Designing a minibinder against a bacterial ferritin-like domain-containing protein

The surface covered by the binder on this bacterial ferritin-like domain-containing protein consisted of helices and an adjoining loop. It offered several phenylalanines, a stretch of small and aliphatic residues, and a positively charged edge.

Target sequence: MTPIRSLQDLIHLDMDAIKAYEQAIKACEHEKVKTQLRSFQGDHQRHVQDLSEELRKLGEQPDVRTDLKGFFIEAFTAVASHGTKSALMAMRGNEQLTTARYKAALDLQDVPDTTKGIVRKNYADEQRHLEWIKMALDQEIWKQEQPAQPGQP

Starting minibinder, 77 residues: QKKFSRKELAEEAIKIVEKSGLSPEEIAEIKELIVKLEGDPKAAAKALKSLPEAKAEEYDAYIDMAMFFAEERLAAQ

Structure prediction before any mutation:
């Protein structure tokens, strides 16, 4: 029971992150940053898929929905036209939250090794997302020239 | 370049937290920390360190975002 609820809570967390990334991508003007945010959103989608499969293996029906408190969506929507820096600041906060929740989930007891492996892999993704966003903010990458389109000779 | 007082930022951040959808207990605790941050930042830091690590990290993320969005909302007015 407790492990099942913990996995459901992680699914809701990742669903909330997917929705937050949707808004951040819309607000982001810098194409290189936008592409990276889409990649991170894709990782959160994979987290939902992998955790849902683990729940099914445990005989449970995954509850794939947002459980987002209004905090991030409402506050972010109020500043949605503020561009790339605001998008990165919002996703830094979001990834700080997801990193903390996945870190706590590393201590799950009485779950299969495959489930522990997925939680550990997803935690690594959250750390990688957060580290990249911190670097992007520190270096102010939105002030740099965008690279030429792929495929140009 | 427009700057806002610590009191203005804290008041706006509290409004954001109140509409957050967090539990009433979480809202009350986070609001108290924002008030401490405005008046005595060292006391706020000490209060955060007295919490379990995971809870302190979550609250720190909520407060950081509330303060950021408060500044953004005030600047947009």
């Amino acid at each position: 029971m407790t492990p099942i609820r913990s996995l459901q809570d992680l699914i809701h967390l990742d669903m909330d992150a997917i929705k937050a990334y949707e808004q951040a991508i819309k607000a982001c003007e810098h194409e290189k940053v936008k592409t990276q945010l889409r990649s991170f959103q894709g990782d959160h989608q994979r987290h939902v898929q992998d955790l849902s499969e683990e729940l099914r293996k445990l005989g449970e029906q995954p509850d794939v929905r947002t459980d987002l408190k209004g905090f991030f969506i409402e506050a972010f929507t109020a500043v949605a036209s503020h561009g790339t820096k605001s998008a990165l600041m919002a996703m830094r906060g979001n990834e700080q939250l997801t990193t903390a929740r996945y870190k706590a989930a590393l201590d799950l007891q009485d779950v299969p090794d495959t489930t522990k492996g997925i939680v550990r892999k997803n935690y690594a993704d959250e750390q990688r997302h957060l580290e990249w966003i911190k670097m992007a903010l520190d270096q102010e990458i939105w002030k740099q020239e965008q690279p030429a389109q792929p495929g140009q000779p | 370049q427009k700057k806002f007082s610590r009191k203005e930022l804290a008041e706006e951040a509290i409004k954001i937290v109140e509409k957050s959808g967090l539990s009433p207990e979480e809202i009350a605790e986070i609001k108290e920390l924002i008030v401490k941050l405005e008046g005595d930042p060292k006391a706020a830091a000490k209060a955060l360190k007295s919490l379990p690590e995971a809870k302190a990290e979550e609250y720190d993320a909520y407060i950081d975002m509330a303060m950021f969005f408060a500044e953004e909302r005030l600047a947009a007015q």

All structures and outcomes here were computed with a prediction model, not measured, and real binding may differ.

Binder helix 4 made most of the starting contacts. Its Glu53, Glu57 and Glu58 paired with target Lys103 and Arg101, while Tyr62, Met65 and Ala66 gathered around target Phe71. Further along, binder Phe68 and Phe69 covered target Ala75, Ser86, Met89 and Ala90. Every mutation below was made in the binder and compared with the reference, meaning the best design up to that point.

1. p.Ala61Trp appeared highly detrimental to predicted binding. Binder Ala61, in helix 4, had rested against target Gln96, and with tryptophan there the binder could no longer be placed reliably. The likely reason was that the helix lay too close to the target to admit an indole ring. The starting design remained the reference.

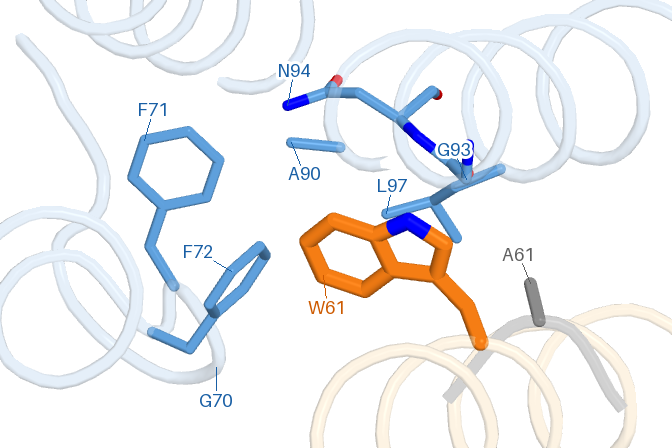
Close-up of p.Ala61Trp, with the old side chain gray, the new one orange and target residues blue, including Phe71, Gly93 and Leu97. Throughout, dashed lines are the polar contacts of just the one model drawn; the text follows the consensus of the predictions, so the two can differ.

2. Checked in silico, p.Leu22Ile looked like a wash. Binder Leu22 sat in a loop without a consistent target contact, and isoleucine only grazed target Arg101. Moving the branch point of a side chain so little involved presumably changed little, and leucine stayed.

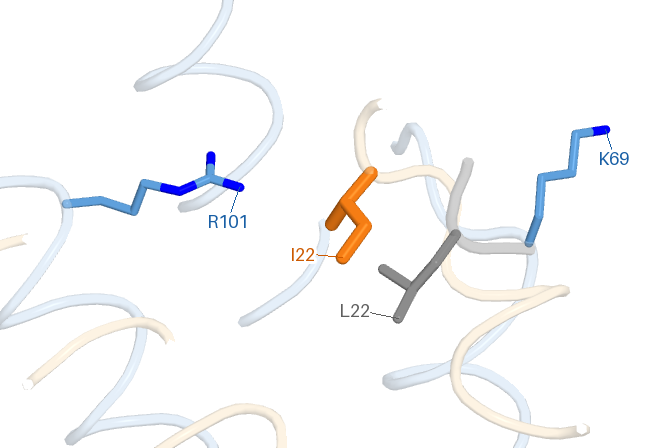
The p.Leu22Ile site with target Lys69 and Arg101.

3. Following p.Glu72Ser, the target was predicted to be bound about as well as by the reference. Binder Glu72, late in helix 4, had leaned on target His82 and hydrogen-bonded to it, whereas serine just brushed target Ala78. This suggested that the hydrogen bond was worth little, as is common where water competes for the partners. The serine was not kept.

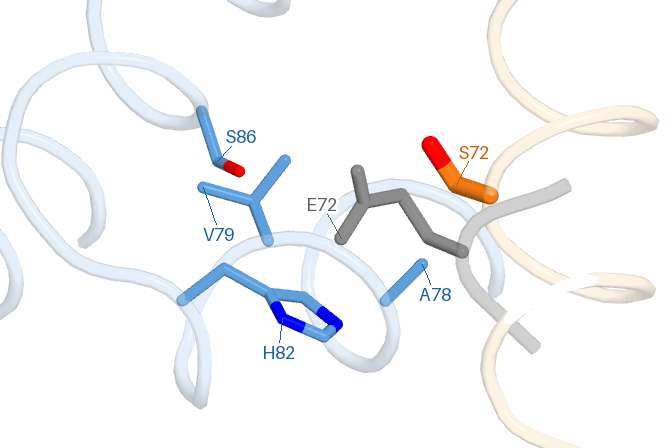
View of p.Glu72Ser with target Ala78, Val79, His82 and Ser86.

4. With p.Glu58Leu/p.Ala66Gly/p.Phe68Met logged, computed affinity worsened greatly, and no dependable complex emerged. In the reference, binder Glu58 had formed a salt bridge with target Arg101, Ala66 had met target Phe71, and Phe68 had covered target Ser86 and Met89. Losing a charge pair, loosening helix 4 with glycine or removing an aromatic ring could each have hurt. Their effects could not be separated, and all were dropped.

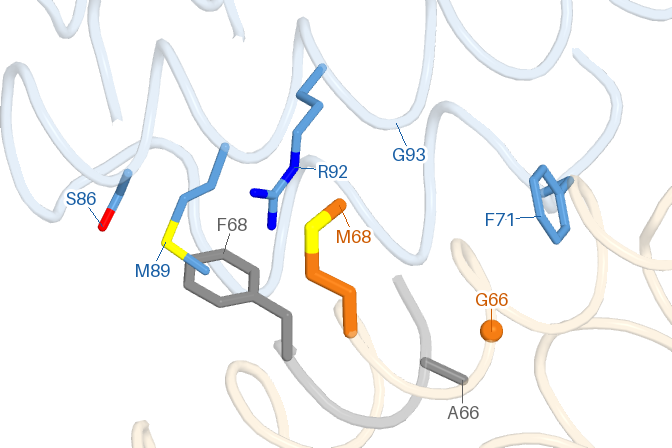
The p.Ala66Gly/p.Phe68Met sites with target Phe71, Ser86 and Met89.

5. What p.Val17Trp produced in the model was essentially unaltered binding. Binder Val17, in helix 1, had skimmed target Phe71, and tryptophan found no lasting partner. The binder shifted, losing the backbone hydrogen bond from its Ser20 to target Gly70 and the contacts of Ser20 and Tyr62 with target Phe71. That particular arrangement against the target loop therefore seemed dispensable. Valine was retained.

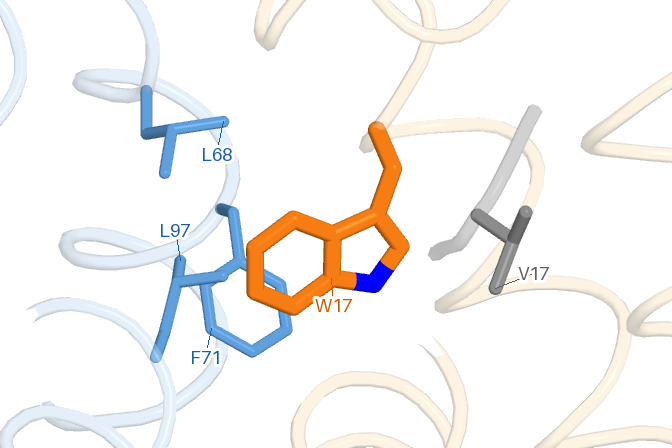
View of p.Val17Trp, with the old binder laid onto the new pose beside target Leu68, Phe71 and Leu97.

6. p.Ile34Leu appeared inconsequential for predicted binding. Neither side chain at this position in binder helix 2 made regular contact with the target, so a conservative exchange had no obvious route to affect the interface. The reference stood.

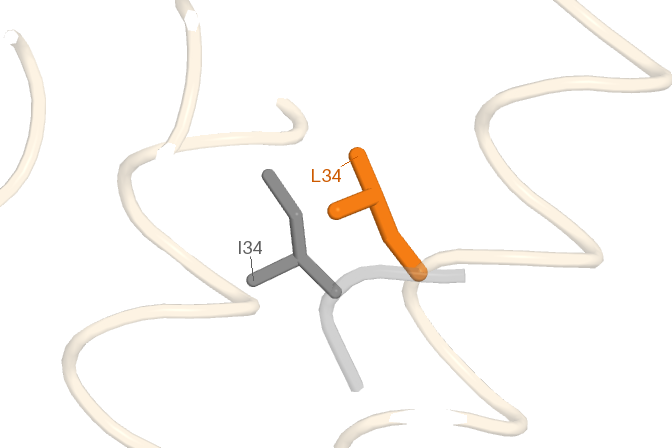
The p.Ile34Leu site, with no target residue near enough to draw.

7. Checked in silico, p.Ala54Leu/p.Tyr62Trp/p.Arg73Gln looked like a downgrade, leaving the binder's placement uncertain. Within helix 4, binder Ala54 had touched target Ala104, Tyr62 had lain against target Phe71 and Leu97, and Arg73 had lacked a stable partner. Enlarging two interface residues may have crowded the helix, although no single mutation could be blamed. None was carried forward.

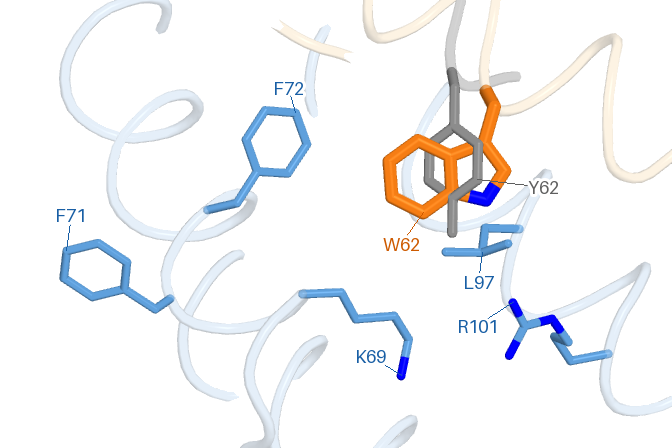
The p.Tyr62Trp site with target Phe71, Phe72, Leu97 and Arg101.

8. Following p.Glu72Leu, the target was expected to be bound far better than by the reference. Leucine gave up the hydrogen bond to target His82 but still lay against that residue, and it also reached target Val79. Since serine had made no difference here, the gain probably came from added nonpolar contact more than from removing the charge. Elsewhere, binder Phe69 gained target Phe72, Tyr62 and Met65 left target Phe71, and Ser20 lost its backbone bond to target Gly70. This design became the reference.

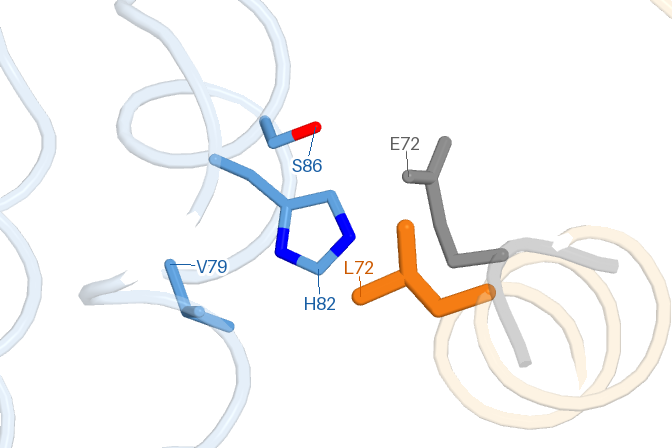
Close-up of p.Glu72Leu with target Val79, His82 and Ser86.

9. With p.Glu53Phe/p.Glu58Asp/p.Ala61Val logged, predicted affinity fell sharply, and the model settled on no trustworthy arrangement. Binder Glu53 had paired with target Lys103, Glu58 had stretched across target Leu97 and Arg101, and Ala61 had fitted against target Gln96 and Leu97. The lost charge, the shorter acid and a β-branched valine in a snug helical site were all plausible causes. The set was discarded.

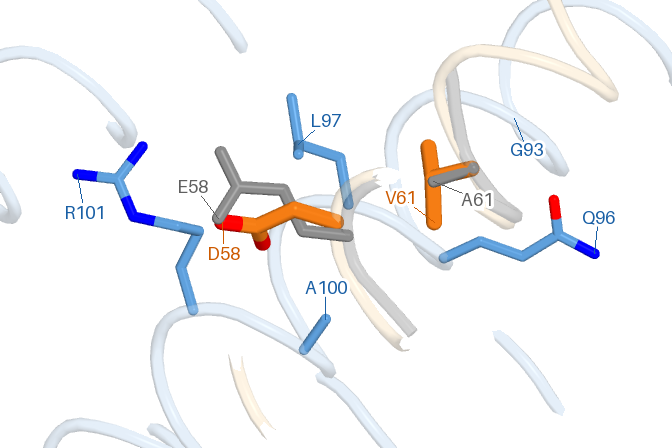
The p.Glu58Asp/p.Ala61Val sites, with the variant laid onto the earlier pose beside target Gln96, Leu97 and Arg101.

10. What p.Phe68Tyr produced was much weaker modelled binding. Binder Phe68 had covered target Ser86, Met89 and Ala90, but tyrosine lay against target Arg92 instead, perhaps because its hydroxyl was costly to bury in the original site. Binder Tyr62 and Met65 returned to target Phe71, while Tyr62 and Phe69 lost target Phe72 and Leu22 lost its contact with target Lys69. Phenylalanine stayed.

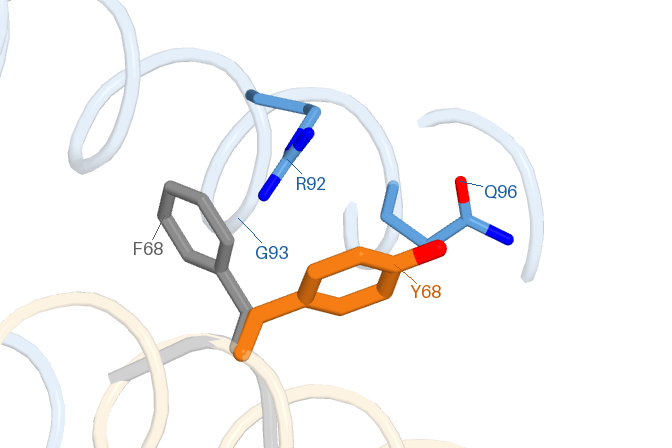
View of p.Phe68Tyr, with the old binder laid onto the new pose beside target Arg92, Gly93 and Gln96.

11. p.Met65Trp appeared strongly detrimental to predicted binding. Binder Met65, midway along helix 4, had contacted target Phe72, Gly93 and Leu97. Tryptophan kept these, added target Phe71, Phe76 and Asn94, and hydrogen-bonded to the backbone of target Ala90. Those gains did not explain the result, though the separation of binder Leu22 from target Lys69 and of binder Phe69 from target Phe72 hinted at a cost to fitting the ring. The reference was unchanged.

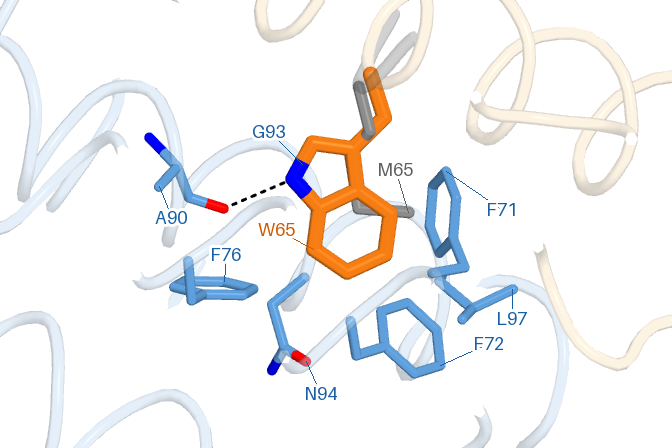
Close-up of p.Met65Trp with target Phe71, Phe72, Phe76, Ala90 and Leu97.

12. Checked in silico, p.Glu57Trp looked like a major downgrade. Binder Glu57 had made a salt bridge from helix 4 to target Lys103, and the variant yielded no reliable docking. A bulky neutral ring was presumably a poor match for this charged edge, so glutamate was retained.

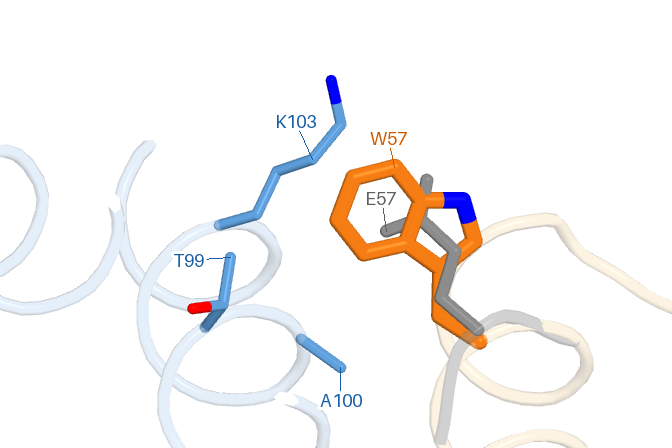
The p.Glu57Trp site with target Thr99, Ala100 and Lys103.

13. Following p.Tyr62Phe, the target was predicted to be bound less well than by the reference. Without its hydroxyl, the binder's ring still met target Leu97 but no longer target Phe72. Binder Leu22 also lost target Lys69, and binder Phe69 lost target Phe72. A polar tip may have helped beside the target loop, although tyrosine had shown no hydrogen bond to it. The mutation was dropped.

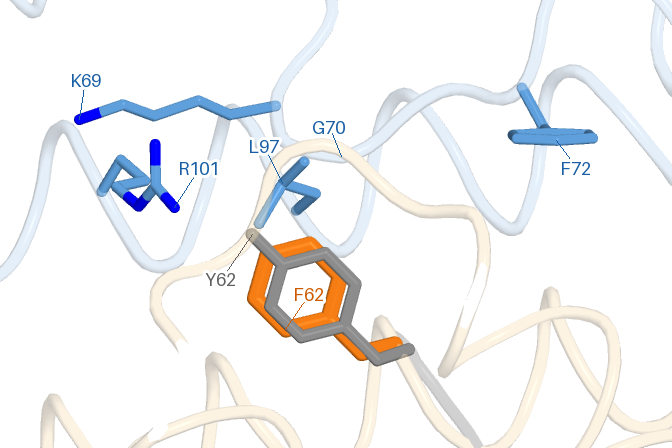
View of p.Tyr62Phe with target Lys69, Phe72 and Leu97.

14. With p.Tyr62Arg logged, computed affinity improved. Arginine kept the contact with target Leu97, exchanged target Phe72 for Phe71, and hydrogen-bonded to the backbone of target Lys69. Its aliphatic stem and hydrogen-donating tip seemed to suit a site between a nonpolar helix face and a loop. That apparently outweighed the nearby positive charge of target Arg101 and the loss of contact between binder Phe69 and target Phe72. Arg62 joined Leu72 in the new reference.

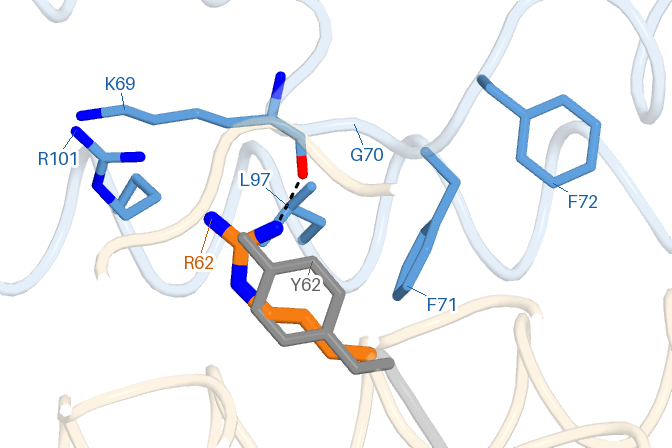
Close-up of p.Tyr62Arg with target Lys69, Phe71, Leu97 and Arg101.

15. What p.Met65Trp produced alongside binder Arg62 was weaker predicted binding. Methionine had lain against target Gly93, Asn94 and Leu97, to which tryptophan added target Phe76 and the hydrogen bond to the backbone of target Ala90. Binder Leu72 also picked up target Ala78. The contacts offered no clear reason for the decline, and the reference stood.

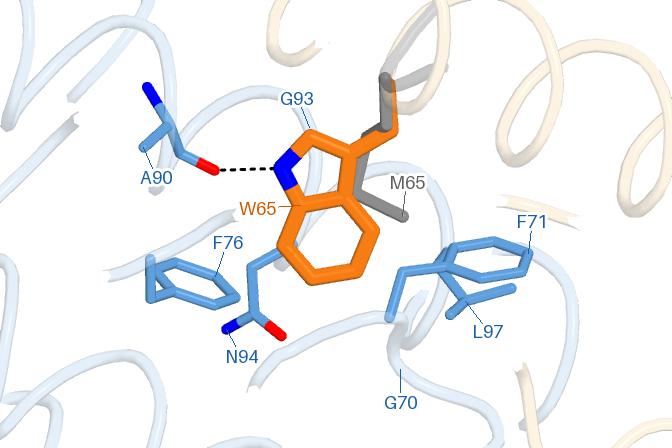
The p.Met65Trp site with target Phe76, Ala90, Gly93, Asn94 and Leu97.

16. p.Leu22Phe appeared detrimental to modelled binding. Leucine in the binder loop had rested on target Lys69, whereas phenylalanine made only glancing contact with target Arg101. The hydrogen bonds from binder Gly21 and Arg62 to the backbone of target Leu68 and Lys69, respectively, both vanished. This looser hold on the target loop probably mattered more than the new contacts of binder Ala54 with target Lys103 and binder Glu58 with target Leu97, or the parting of binder Arg62 from target Arg101. Leucine stayed.

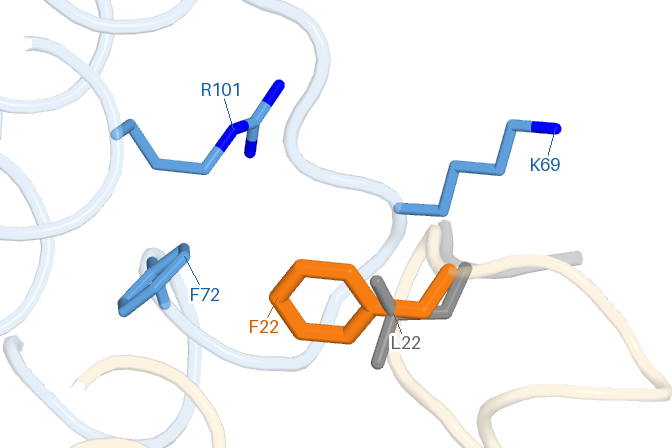
View of p.Leu22Phe with target Lys69, Phe72 and Arg101.

17. Checked in silico, p.Ala54Ser/p.Asp64Gln/p.Met65Trp looked like an upgrade. Binder Ser54 touched target Ala104 as alanine had, and Gln64, like aspartate, only skimmed target Gln96. Trp65 kept methionine's partners and added target Gly70, Phe72, Phe76 and the backbone bond to target Ala90. Binder Ser20 and Phe69 gained target Phe72, and Glu58 recovered its salt bridge with target Arg101. Tryptophan alone had fared worse on this same reference, so one or both companions may have helped it settle, though their own contacts did not show how. All three were carried forward.

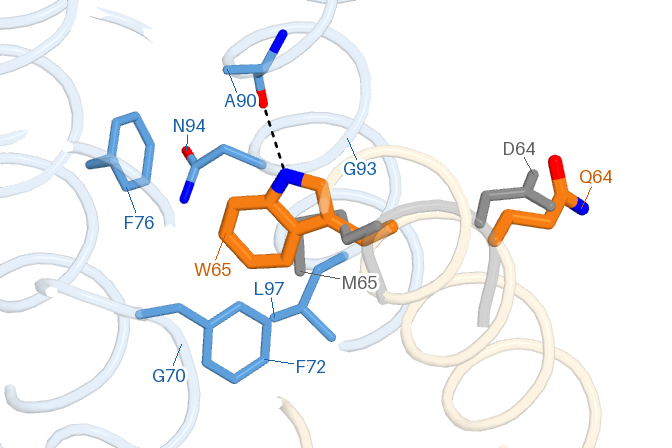
The p.Asp64Gln/p.Met65Trp sites with target Gly70, Phe72, Phe76, Ala90 and Leu97.

18. Following p.Gly21Gln, the target was expected to be bound about as well as by the reference. Glutamine traded the binder loop's backbone hydrogen bond to target Leu68 for packing against target Leu68 and Lys69, while binder Leu22 lost target Lys69. Gains and losses seemingly cancelled, and glycine was kept.

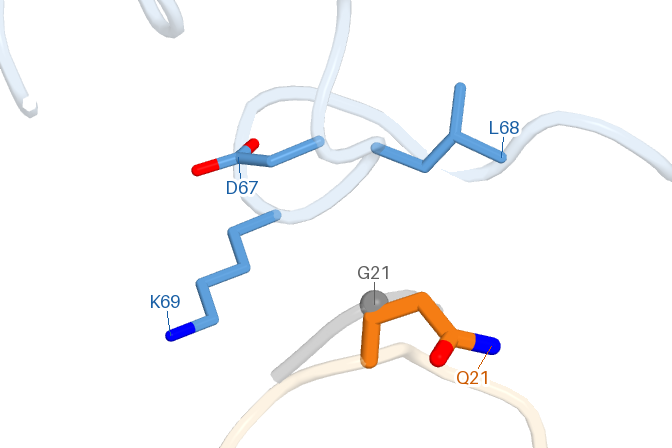
Close-up of p.Gly21Gln with target Asp67, Leu68 and Lys69.

The best design overall came from trial 17. It carried p.Ala54Ser/p.Tyr62Arg/p.Asp64Gln/p.Met65Trp/p.Glu72Leu, had a confidently modelled interface, and was predicted to bind far better than the starting design.

Final sequence: QKKFSRKELAEEAIKIVEKSGLSPEEIAEIKELIVKLEGDPKAAAKALKSLPESKAEEYDARIQWAMFFAELRLAAQ

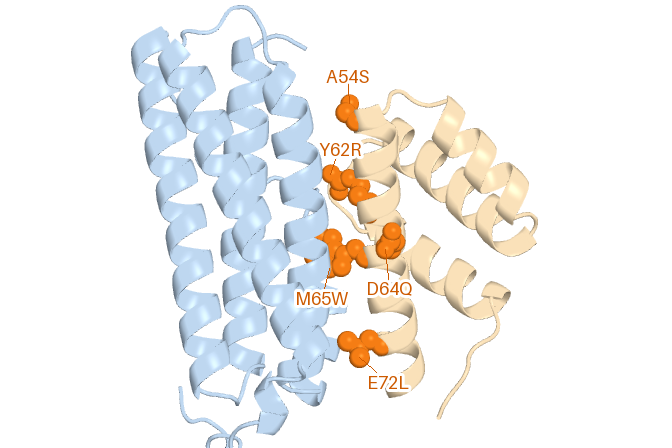
The whole final complex, with the target pale blue, the binder pale orange and side chains that differ from the start as orange spheres.

Against this target, the predictions favored a binder helix with a nonpolar face and an acidic end. Binder Phe68 covered target Met89 and Ala90, Phe69 met the patch around target Phe76, and Leu72, which brought the largest predicted gain, lay on target Ala78, Val79 and His82. At the other end, binder Glu57 and Glu58 paired with target Lys103 and Arg101, with small side chains at binder positions 54 and 61. The target loop was held by binder Gly21, Leu22 and Arg62, whose long, polar-tipped side chain did best among those tried there. Binder Trp65 was favored only together with Ser54 and Gln64.

The predictions argued against tryptophan at binder positions 57 and 61, tyrosine at 68, and phenylalanine at 22 or 62. They also cautioned against choosing a side chain merely because it touched more of the target, since the rest of the interface had to accommodate it.